Side-chain substitutions in a minibinder against a CENP-V/GFA domain

The target is a CENP-V/GFA domain-containing protein from Pseudomonadota.

Target sequence: MCETERAKGFVRPVRDGYVHVGAPGAKFPLRELTPEEHERYDRFGYVKFEAYPDGAGMFWTQDRLDKIGKGCGTRTLMPQAIAETYARKPDYYGSTFCCGCGKYLPVGSYGEFVWDGTAERVGT

Starting sequence of the 72-residue minibinder: SARELIRRLLREKAGIDLEFIIHGLGETPDGEYSVLVFFPDDAPPPEEAPSFRLKVTRAEFDRIVELLRAAQ

Backbone model:
């Protein structure tokens, strides 16, 4: 990032193109539920457990697993003022519009968009 | 300007002659090109209002992108 961009308050490059790639996958290994977990949690739709290195974790529903990578693939270009806002404060917005889906969808580390040509999540 | 081109396309392709805000431009994997606009009269803020999607040709899309980027 050049000195001129820093003077405008940008902490990221100004980018206007993003792609609807769908929800991110698990960051840590998913394991099968134990028999006890199946008995206790099956009626809530939990089917896998994401085990974190620190011994904690998160249950995953089949619905969430089915949405991994299920973006429509549309590339959208946002207005310049919005692109500059992301560059100044990446977490300012909670959602952005997908031109293919015709609706607002989440941004951020669990969001459904990456910047065009990258794996970087919009809003991070 | 990109706004004047989009105004003409809205009139020619959709019969719409309303003031608008350019919400975004889109390209699907199948090669469909569109311009999203929002009609602000009596409408809620952009993230709450439904966007009107105008299908355009690739040439029209590329010209709009060119004009928008030239105005920066």
């Amino acid at each position: 990032m050049c000195e001129t961009e820093r003077a405008k308050g940008f902490v990221r490059p100004v980018r206007d193109g993003y792609v609807h790639v769908g929800a991110p996958g698990a960051k840590f290994p998913l394991r099968e539920l134990t028999p006890e977990e199946h008995e206790r949690y099956d009626r809530f739709g939990y089917v896998k457990f994401e085990a974190y290195p620190d011994g904690a974790g998160m249950f995953w529903t089949q619905d969430r697993l089915d949405k991994i990578g299920k973006g429509c693939g549309t590339r959208t270009l946002m207005p310049q003022a919005i692109a500059e806002t992301y560059a100044r404060k990446p977490d300012y917005y909670g959602s952005t519009f997908c031109c293919g889906c015709g609706k607002y969808l989440p941004v951020g580390s669990y969001g459904e968009f990456v910047w065009d040509g990258t794996a970087e999540r919009v809003g991070t | 300007s990109a706004r004047e081109l989009i105004r003409r396309l809205l009139r020619e392709k959709a019969g719409i002659d309303l003031e608008f805000i350019i919400h975004g431009l889109g390209e699907t994997p199948d090669g469909e090109y569109s311009v999203l606009v929002f009609f602000p009269d009596d409408a809620p803020p952009p993230e709450e209002a439904p966007s009107f999607r105008l299908k355009v040709t690739r040439a029209e899309f590329d010209r709009i992108v060119e004009l928008l980027r030239a105005a920066q």

The target site comprises strand residues Y18, G73 to L77, T96, F97 and Y104, loop residues D16, C72, M78, P79 and C99, and helical Q80 and I82. All structures and binding outcomes here are computed, and none is measured. Each mutant is made from and compared with the template, the best design so far, and its substitutions are carried forward only if it replaces that template. Substitutions are always in the binder, and the residues they contact belong to the target.

1. The first mutant combines G24F in strand 1 with the loop substitutions D42P and A43G. The starting design has no reliable pose, so the old residues have no assignable contacts. Set against it, the mutant is predicted to bind far better, and it becomes the template. F24 rests against target Y18, T76, M78, P79, F97 and Y104, while P42 and G43 make no lasting contact. An aromatic ring on this largely nonpolar patch plausibly explains the gain, although no substitution is isolated.

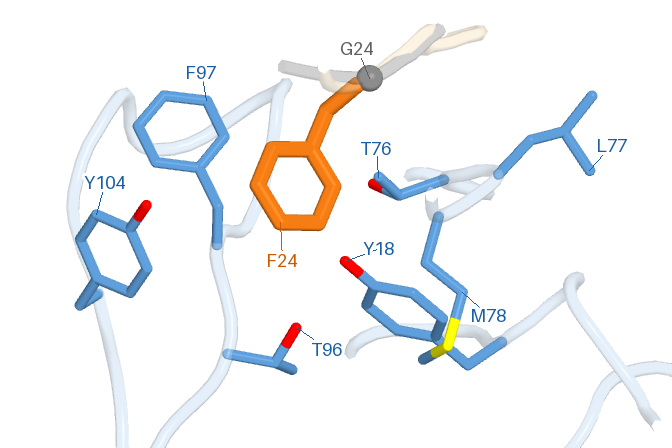
G24F near target Y18, T76, M78, F97 and Y104, with the old side chain gray, the new one orange and target residues blue. Dashes in these pictures mark polar contacts in a single prediction; the text goes by what most predictions agree on, which may be fewer bonds.

2. This mutant carries F24Y, L25Y, G26E and R53I. F24 covers the nonpolar patch, L25 packs and forms a backbone hydrogen bond with target L77, G26 grazes R75, T76 and C99, and R53 hydrogen-bonds to the C99 backbone. Predicted binding is greatly diminished. No dependable pose remains, perhaps because enlarging consecutive residues crowds the pairing of binder and target strands.

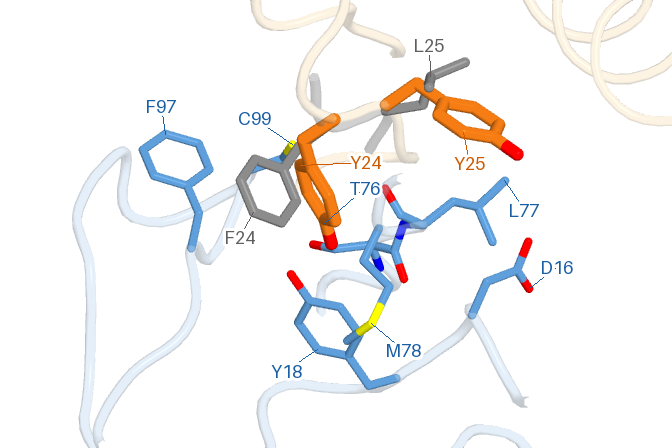
F24Y and L25Y, overlaid on the template's pose, near target Y18, L77 and F97.

3. The substitutions are F24D, L25F, E27M and P29K. Beyond the contacts of F24 and L25, E27 forms a backbone hydrogen bond and a salt bridge with target R75, and P29 lies against G73. The variant shows far poorer modelled binding. Its placement is uncertain, and losing both the ring and the salt bridge may contribute.

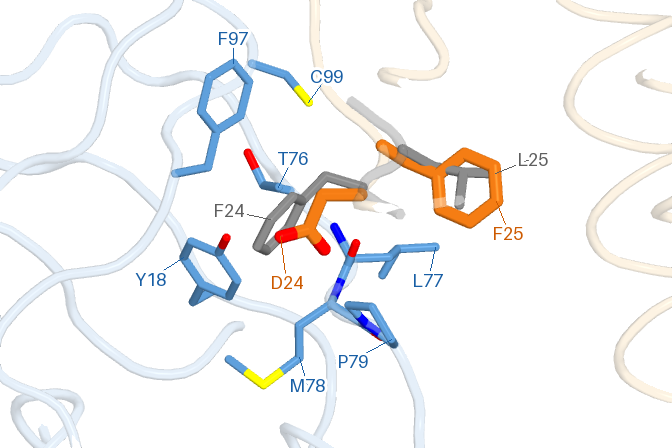
F24D and L25F, overlaid on the template's pose, near target Y18, L77 and F97.

4. L25R, E27Y and R69K alter the binder's partners for target L77, R75 and D16, the last held by a salt bridge from helix 2. Compared with the template, predicted binding is about the same, and the template stays. R25 and Y27 keep the backbone bonds and lie against L77 and R75, while K69 has no stable contact. Neither salt bridge therefore seems essential, possibly because the arginine's aliphatic stem and the tyrosine ring supply adequate packing.

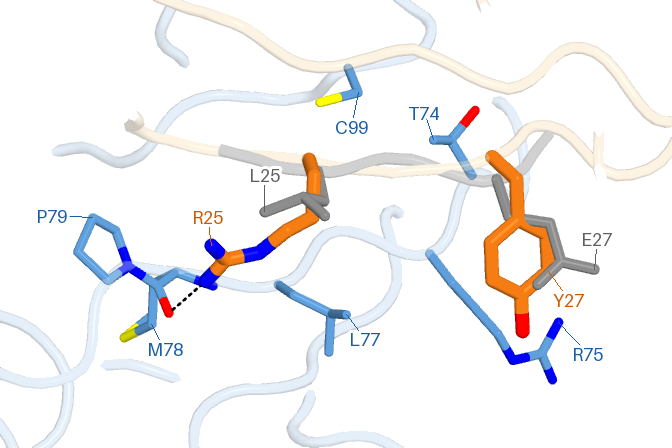
L25R and E27Y near target R75 and L77.

5. Here F24Y, E27R and V65R change the ring on the patch, the partner of target R75, and a helix 2 valine touching L77. Computed binding is sharply diminished. Y24 no longer reaches Y104, R27 keeps only its backbone bond, and R65 retains L77 but brings positive charge close to R75. The bonds from binder R69 to D16 and binder Q72 to Q80 also disappear. Repulsion around R75 is a likely contributor.

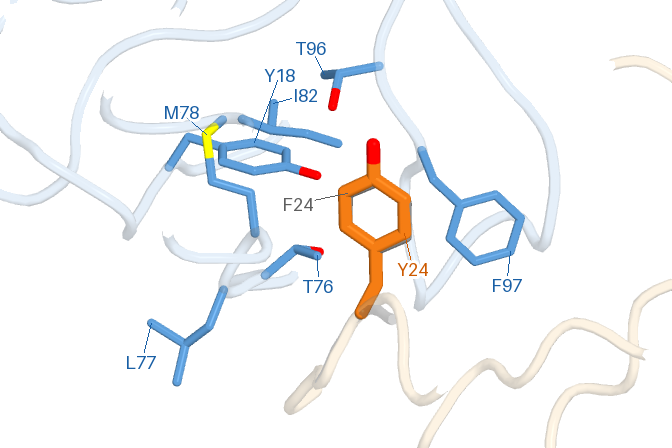
F24Y near target Y18, T76, M78 and F97.

6. The next mutant combines P29A, L36N, F38M and P44D. P29 touches target G73 and L36, in strand 2, touches F97, whereas F38 and P44 have no persistent partner. The variant shows better predicted binding and becomes the template. A29 keeps G73, N36 only brushes F97 and C99, and M38 and D44 make no stable contact. Binder H23 leaves P79 to pack against F97 and Y104, hydrogen-bonding to the latter, while F24 exchanges Y104 for I82 and R53 loses its bond to C99. The gain may lie in this rearrangement, but cannot be assigned to one substitution.

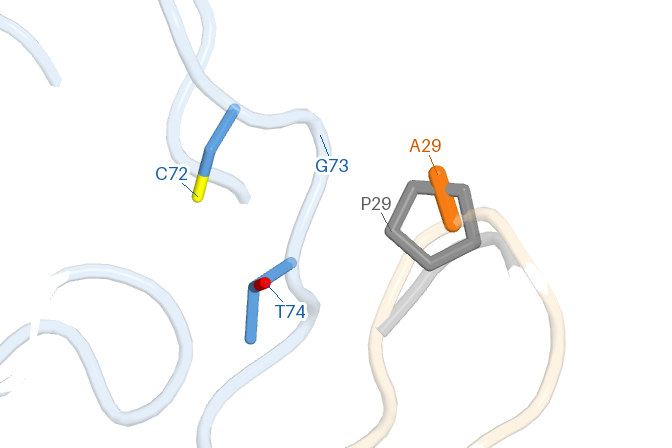
P29A near target C72, G73 and T74.

7. D17G, G26E, T28S and G43A affect two loop residues without lasting contacts and two strand residues, G26 skimming target R75, T76 and C99, and T28 skimming T74. Against the new template, predicted binding is far inferior. The model finds no reliable pose. G26E, shared with mutant 2, is a suspect, since a glycine this near the target may leave little room for a side chain.

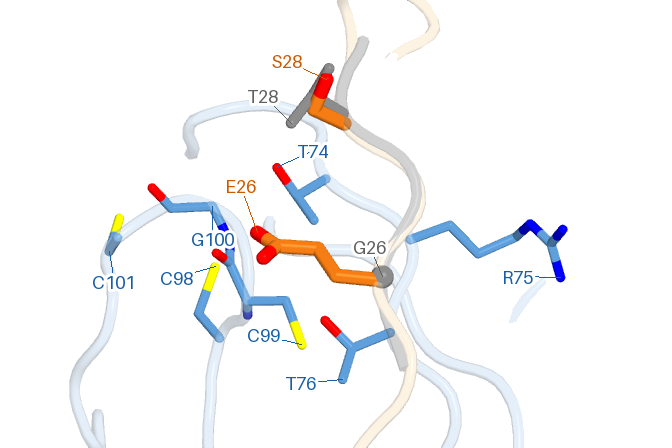
G26E and T28S, overlaid on the template's pose, near target T74, R75, T76 and C99.

8. This mutant carries F24Y, E27Q and F61D. F24 covers the patch, E27 pairs with target R75, and F61, in helix 2, lightly touches R75 and L77. Modelled binding is diminished. Y24 misses I82, Q27 keeps the backbone bond without the salt bridge, and D61 loses contact. The added hydroxyl may suit the patch poorly, and unlike Y27 in mutant 4, Q27 provides no substitute packing.

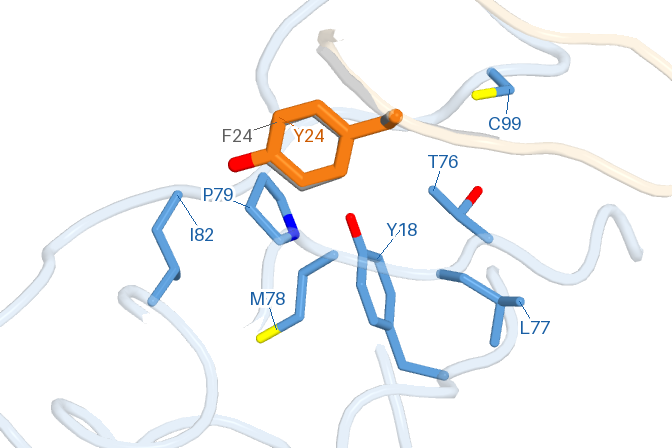
F24Y near target Y18, M78, P79 and I82.

9. L25T, E27M, F61Y and R69E replace residues facing target L77, R75 and D16. The variant shows much poorer predicted binding. It has no trustworthy pose, so contacts cannot explain the loss, but threonine offers L77 less nonpolar surface and E69 would put one acid near another, D16.

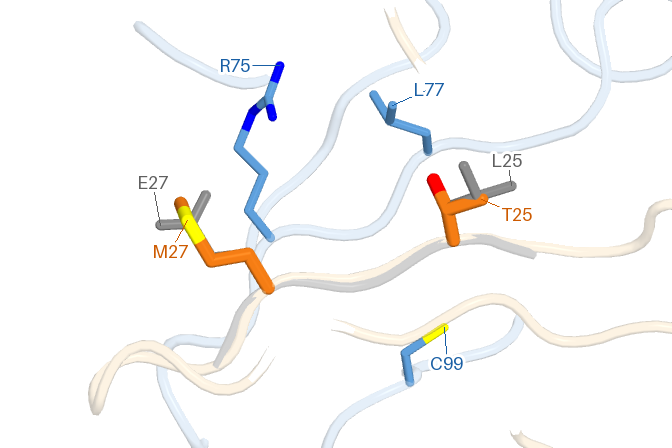
L25T and E27M near target R75 and L77.

10. The substitutions are F24G, T28S and N36F. F24 spans the patch, while T28 and N36 make glancing contacts with target T74 and with F97 and C99, respectively. Set against the template, computed binding is far inferior. As in the starting design, which also has G24, no pose is well defined, suggesting that this position needs a side chain.

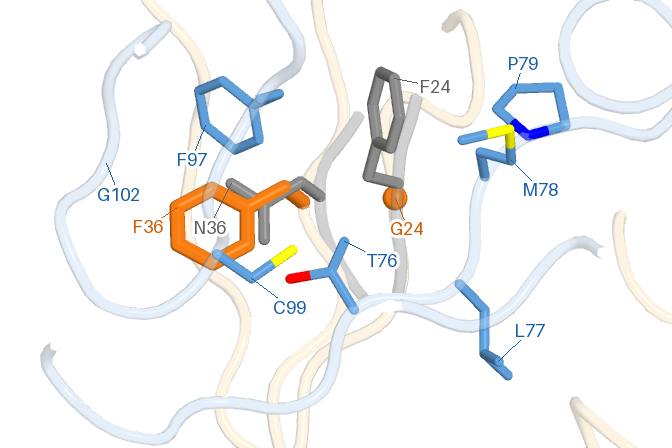
F24G and N36F near target T76, M78, P79, F97 and C99.

11. N36F recurs with I21S, F24E and S51K. F24 and N36 begin as before, I21 has no stable contact, and the loop residue S51 lies against target F97. Predicted binding is roughly preserved, and the template is retained. S21 remains unengaged, and E24 keeps only T76, P79 and F97. F36 packs against F97 and C99, while K51 keeps F97 and hydrogen-bonds to Y104, both of which binder H23 gives up. These new contacts may offset the missing ring, so F24 is not indispensable.

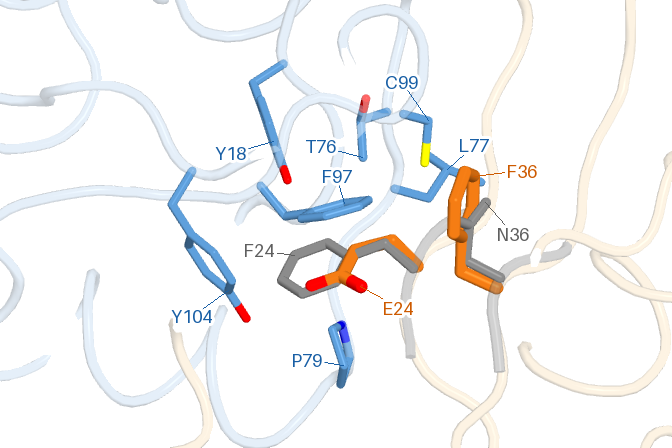
F24E and N36F near target T76, P79, F97 and C99.

12. This mutant combines E27L, A29E, R53K and R69D. E27 and R69 form salt bridges with target R75 and D16, A29 touches G73, and R53 grazes C99. The variant shows far poorer modelled binding. L27 keeps only the backbone bond, E29 and K53 retain the old contacts, D69 lies near D16, and binder V65 leaves L77. Since mutant 4 tolerates losing both bridges, repulsion at D16 and reduced packing are likelier causes.

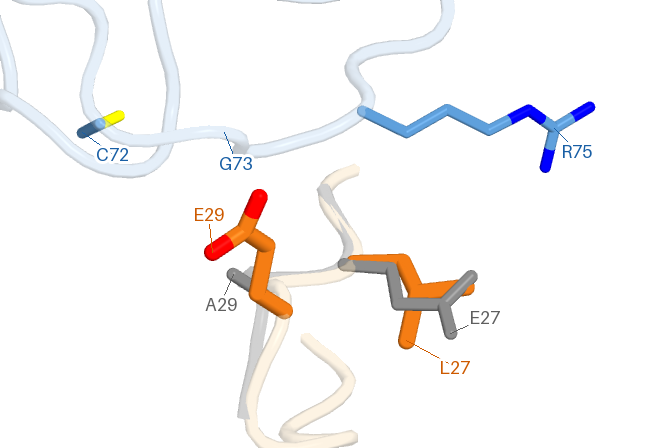
E27L and A29E near target C72, G73 and R75.

13. F24V, L25I and E27I alter the strand that meets the patch, L77 and R75, while Q72M replaces a residue that packs and hydrogen-bonds with target Q80. Relative to the template, predicted binding is far inferior. No credible pose emerges. Although β-branched residues favor strands, their shapes may fit here poorly, and methionine cannot reproduce the amide's hydrogen bonding.

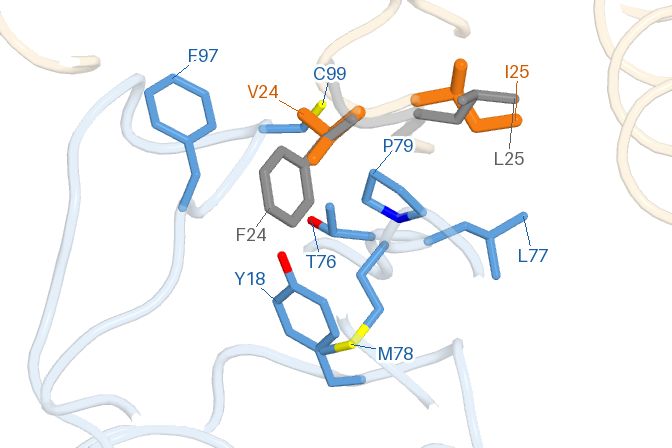
F24V and L25I near target Y18, L77 and F97.

14. The substitutions are F24Y, L25F, E27D and V65A. F24 occupies the patch, L25 and V65 both touch target L77, and E27 pairs with R75. Computed binding is greatly diminished. The pose is unresolved, but enlarging one partner of L77 and shrinking the other could spoil their fit, and aspartate has less reach toward R75.

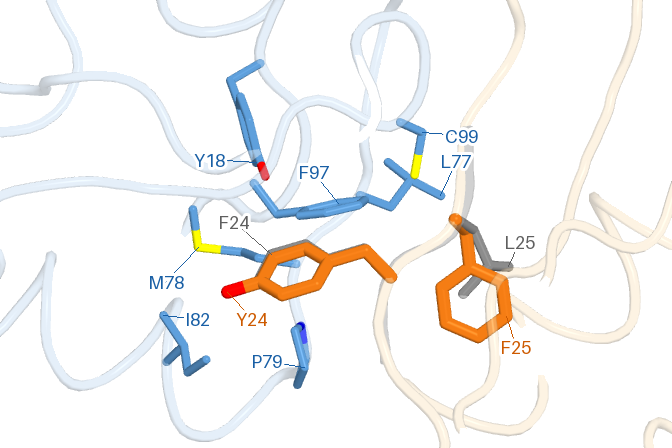
F24Y and L25F near target Y18, L77 and F97.

15. This mutant carries L25S, N36D and R53Y. L25 pairs with target L77, N36 skims F97 and C99, and R53 skims C99. The variant shows much poorer predicted binding. It cannot be placed reliably, perhaps because serine, unlike leucine or arginine, is too short to cover L77.

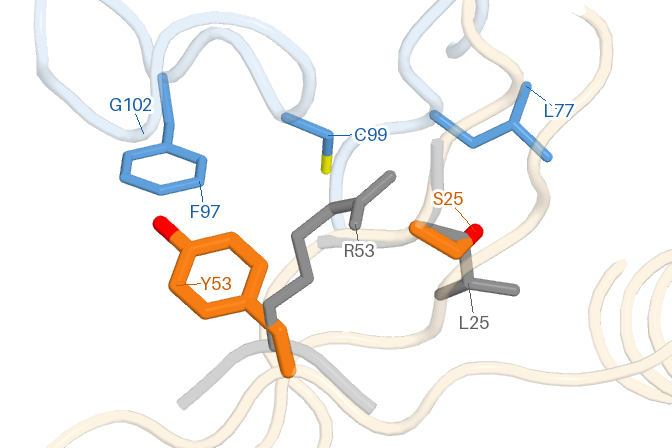
L25S and R53Y near target L77, F97 and C99.

16. A29L, S34L and F61V replace a contact with target G73 and faint contacts with C99 and with R75 and L77, respectively. Compared with the template, modelled binding is far inferior. L29 keeps G73, L34 packs against C99, binder N36 settles on F97, and binder R53 bonds to the backbones of C99 and G100. However, V61 loses contact, S51 leaves F97 and V65 leaves L77. Helix 2 may have shifted, although these mixed changes do not explain so large a loss.

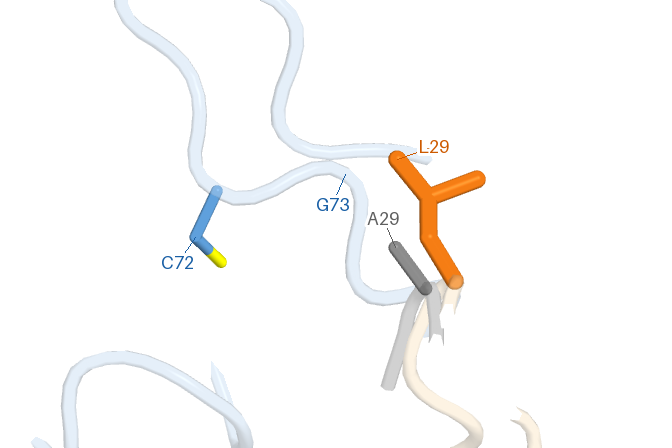
A29L near target C72 and G73.

17. G26V, E27A, A29L and S34E affect residues along target G73, R75, T76 and C99, including the salt bridge to R75. Predicted binding is severely diminished. The pose is indeterminate, as with every replacement of G26, again suggesting crowding, though the accompanying substitutions may contribute.

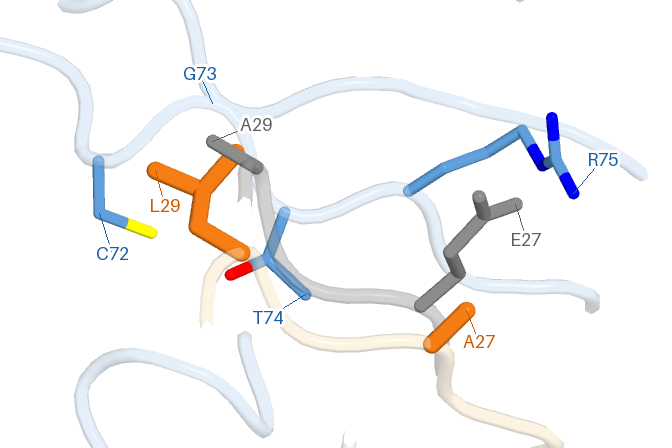
E27A and A29L near target G73, T74 and R75.

The best design overall is mutant 6, which carries G24F, P29A, L36N, F38M, D42P, A43G and P44D. It has a confidently modelled interface and is predicted to bind far better than the starting design.

Final sequence: SARELIRRLLREKAGIDLEFIIHFLGETADGEYSVNVMFPDPGDPPEEAPSFRLKVTRAEFDRIVELLRAAQ

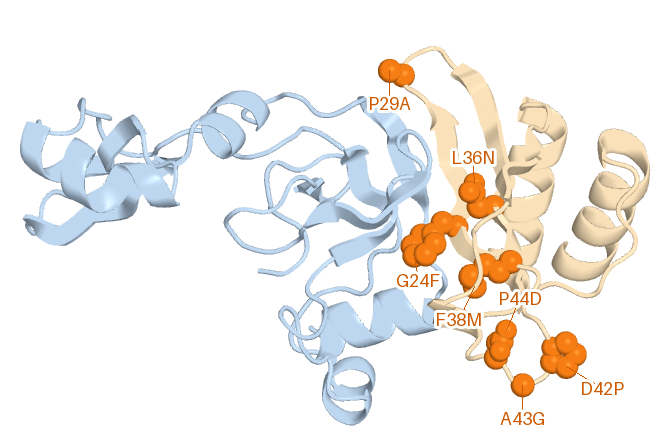
The final complex, with the target pale blue, the binder pale orange and side chains that differ from the start as orange spheres.

The predictions favor a binder strand that pairs, through the backbones of positions 25 and 27, with target L77 and R75. Position 24 is best served by phenylalanine on the patch formed by Y18, T76, M78, P79, I82 and F97; glutamate is tolerated only in a mutant with added contacts nearby. Position 25 suits leucine or arginine against L77, position 26 glycine, and position 27 glutamate or tyrosine against R75. Around this strand, the favored binder residues are H23 against F97 and Y104, A29 at G73, S51 on F97, V65 on L77, R69 opposite D16 and Q72 at Q80. With the caution that substitutions are never tested singly, the predictions argue against glycine or tyrosine at 24, short polar or aromatic residues at 25, a side chain at 26, replacement of F61, positive charge beside target R75 and negative charge beside target D16.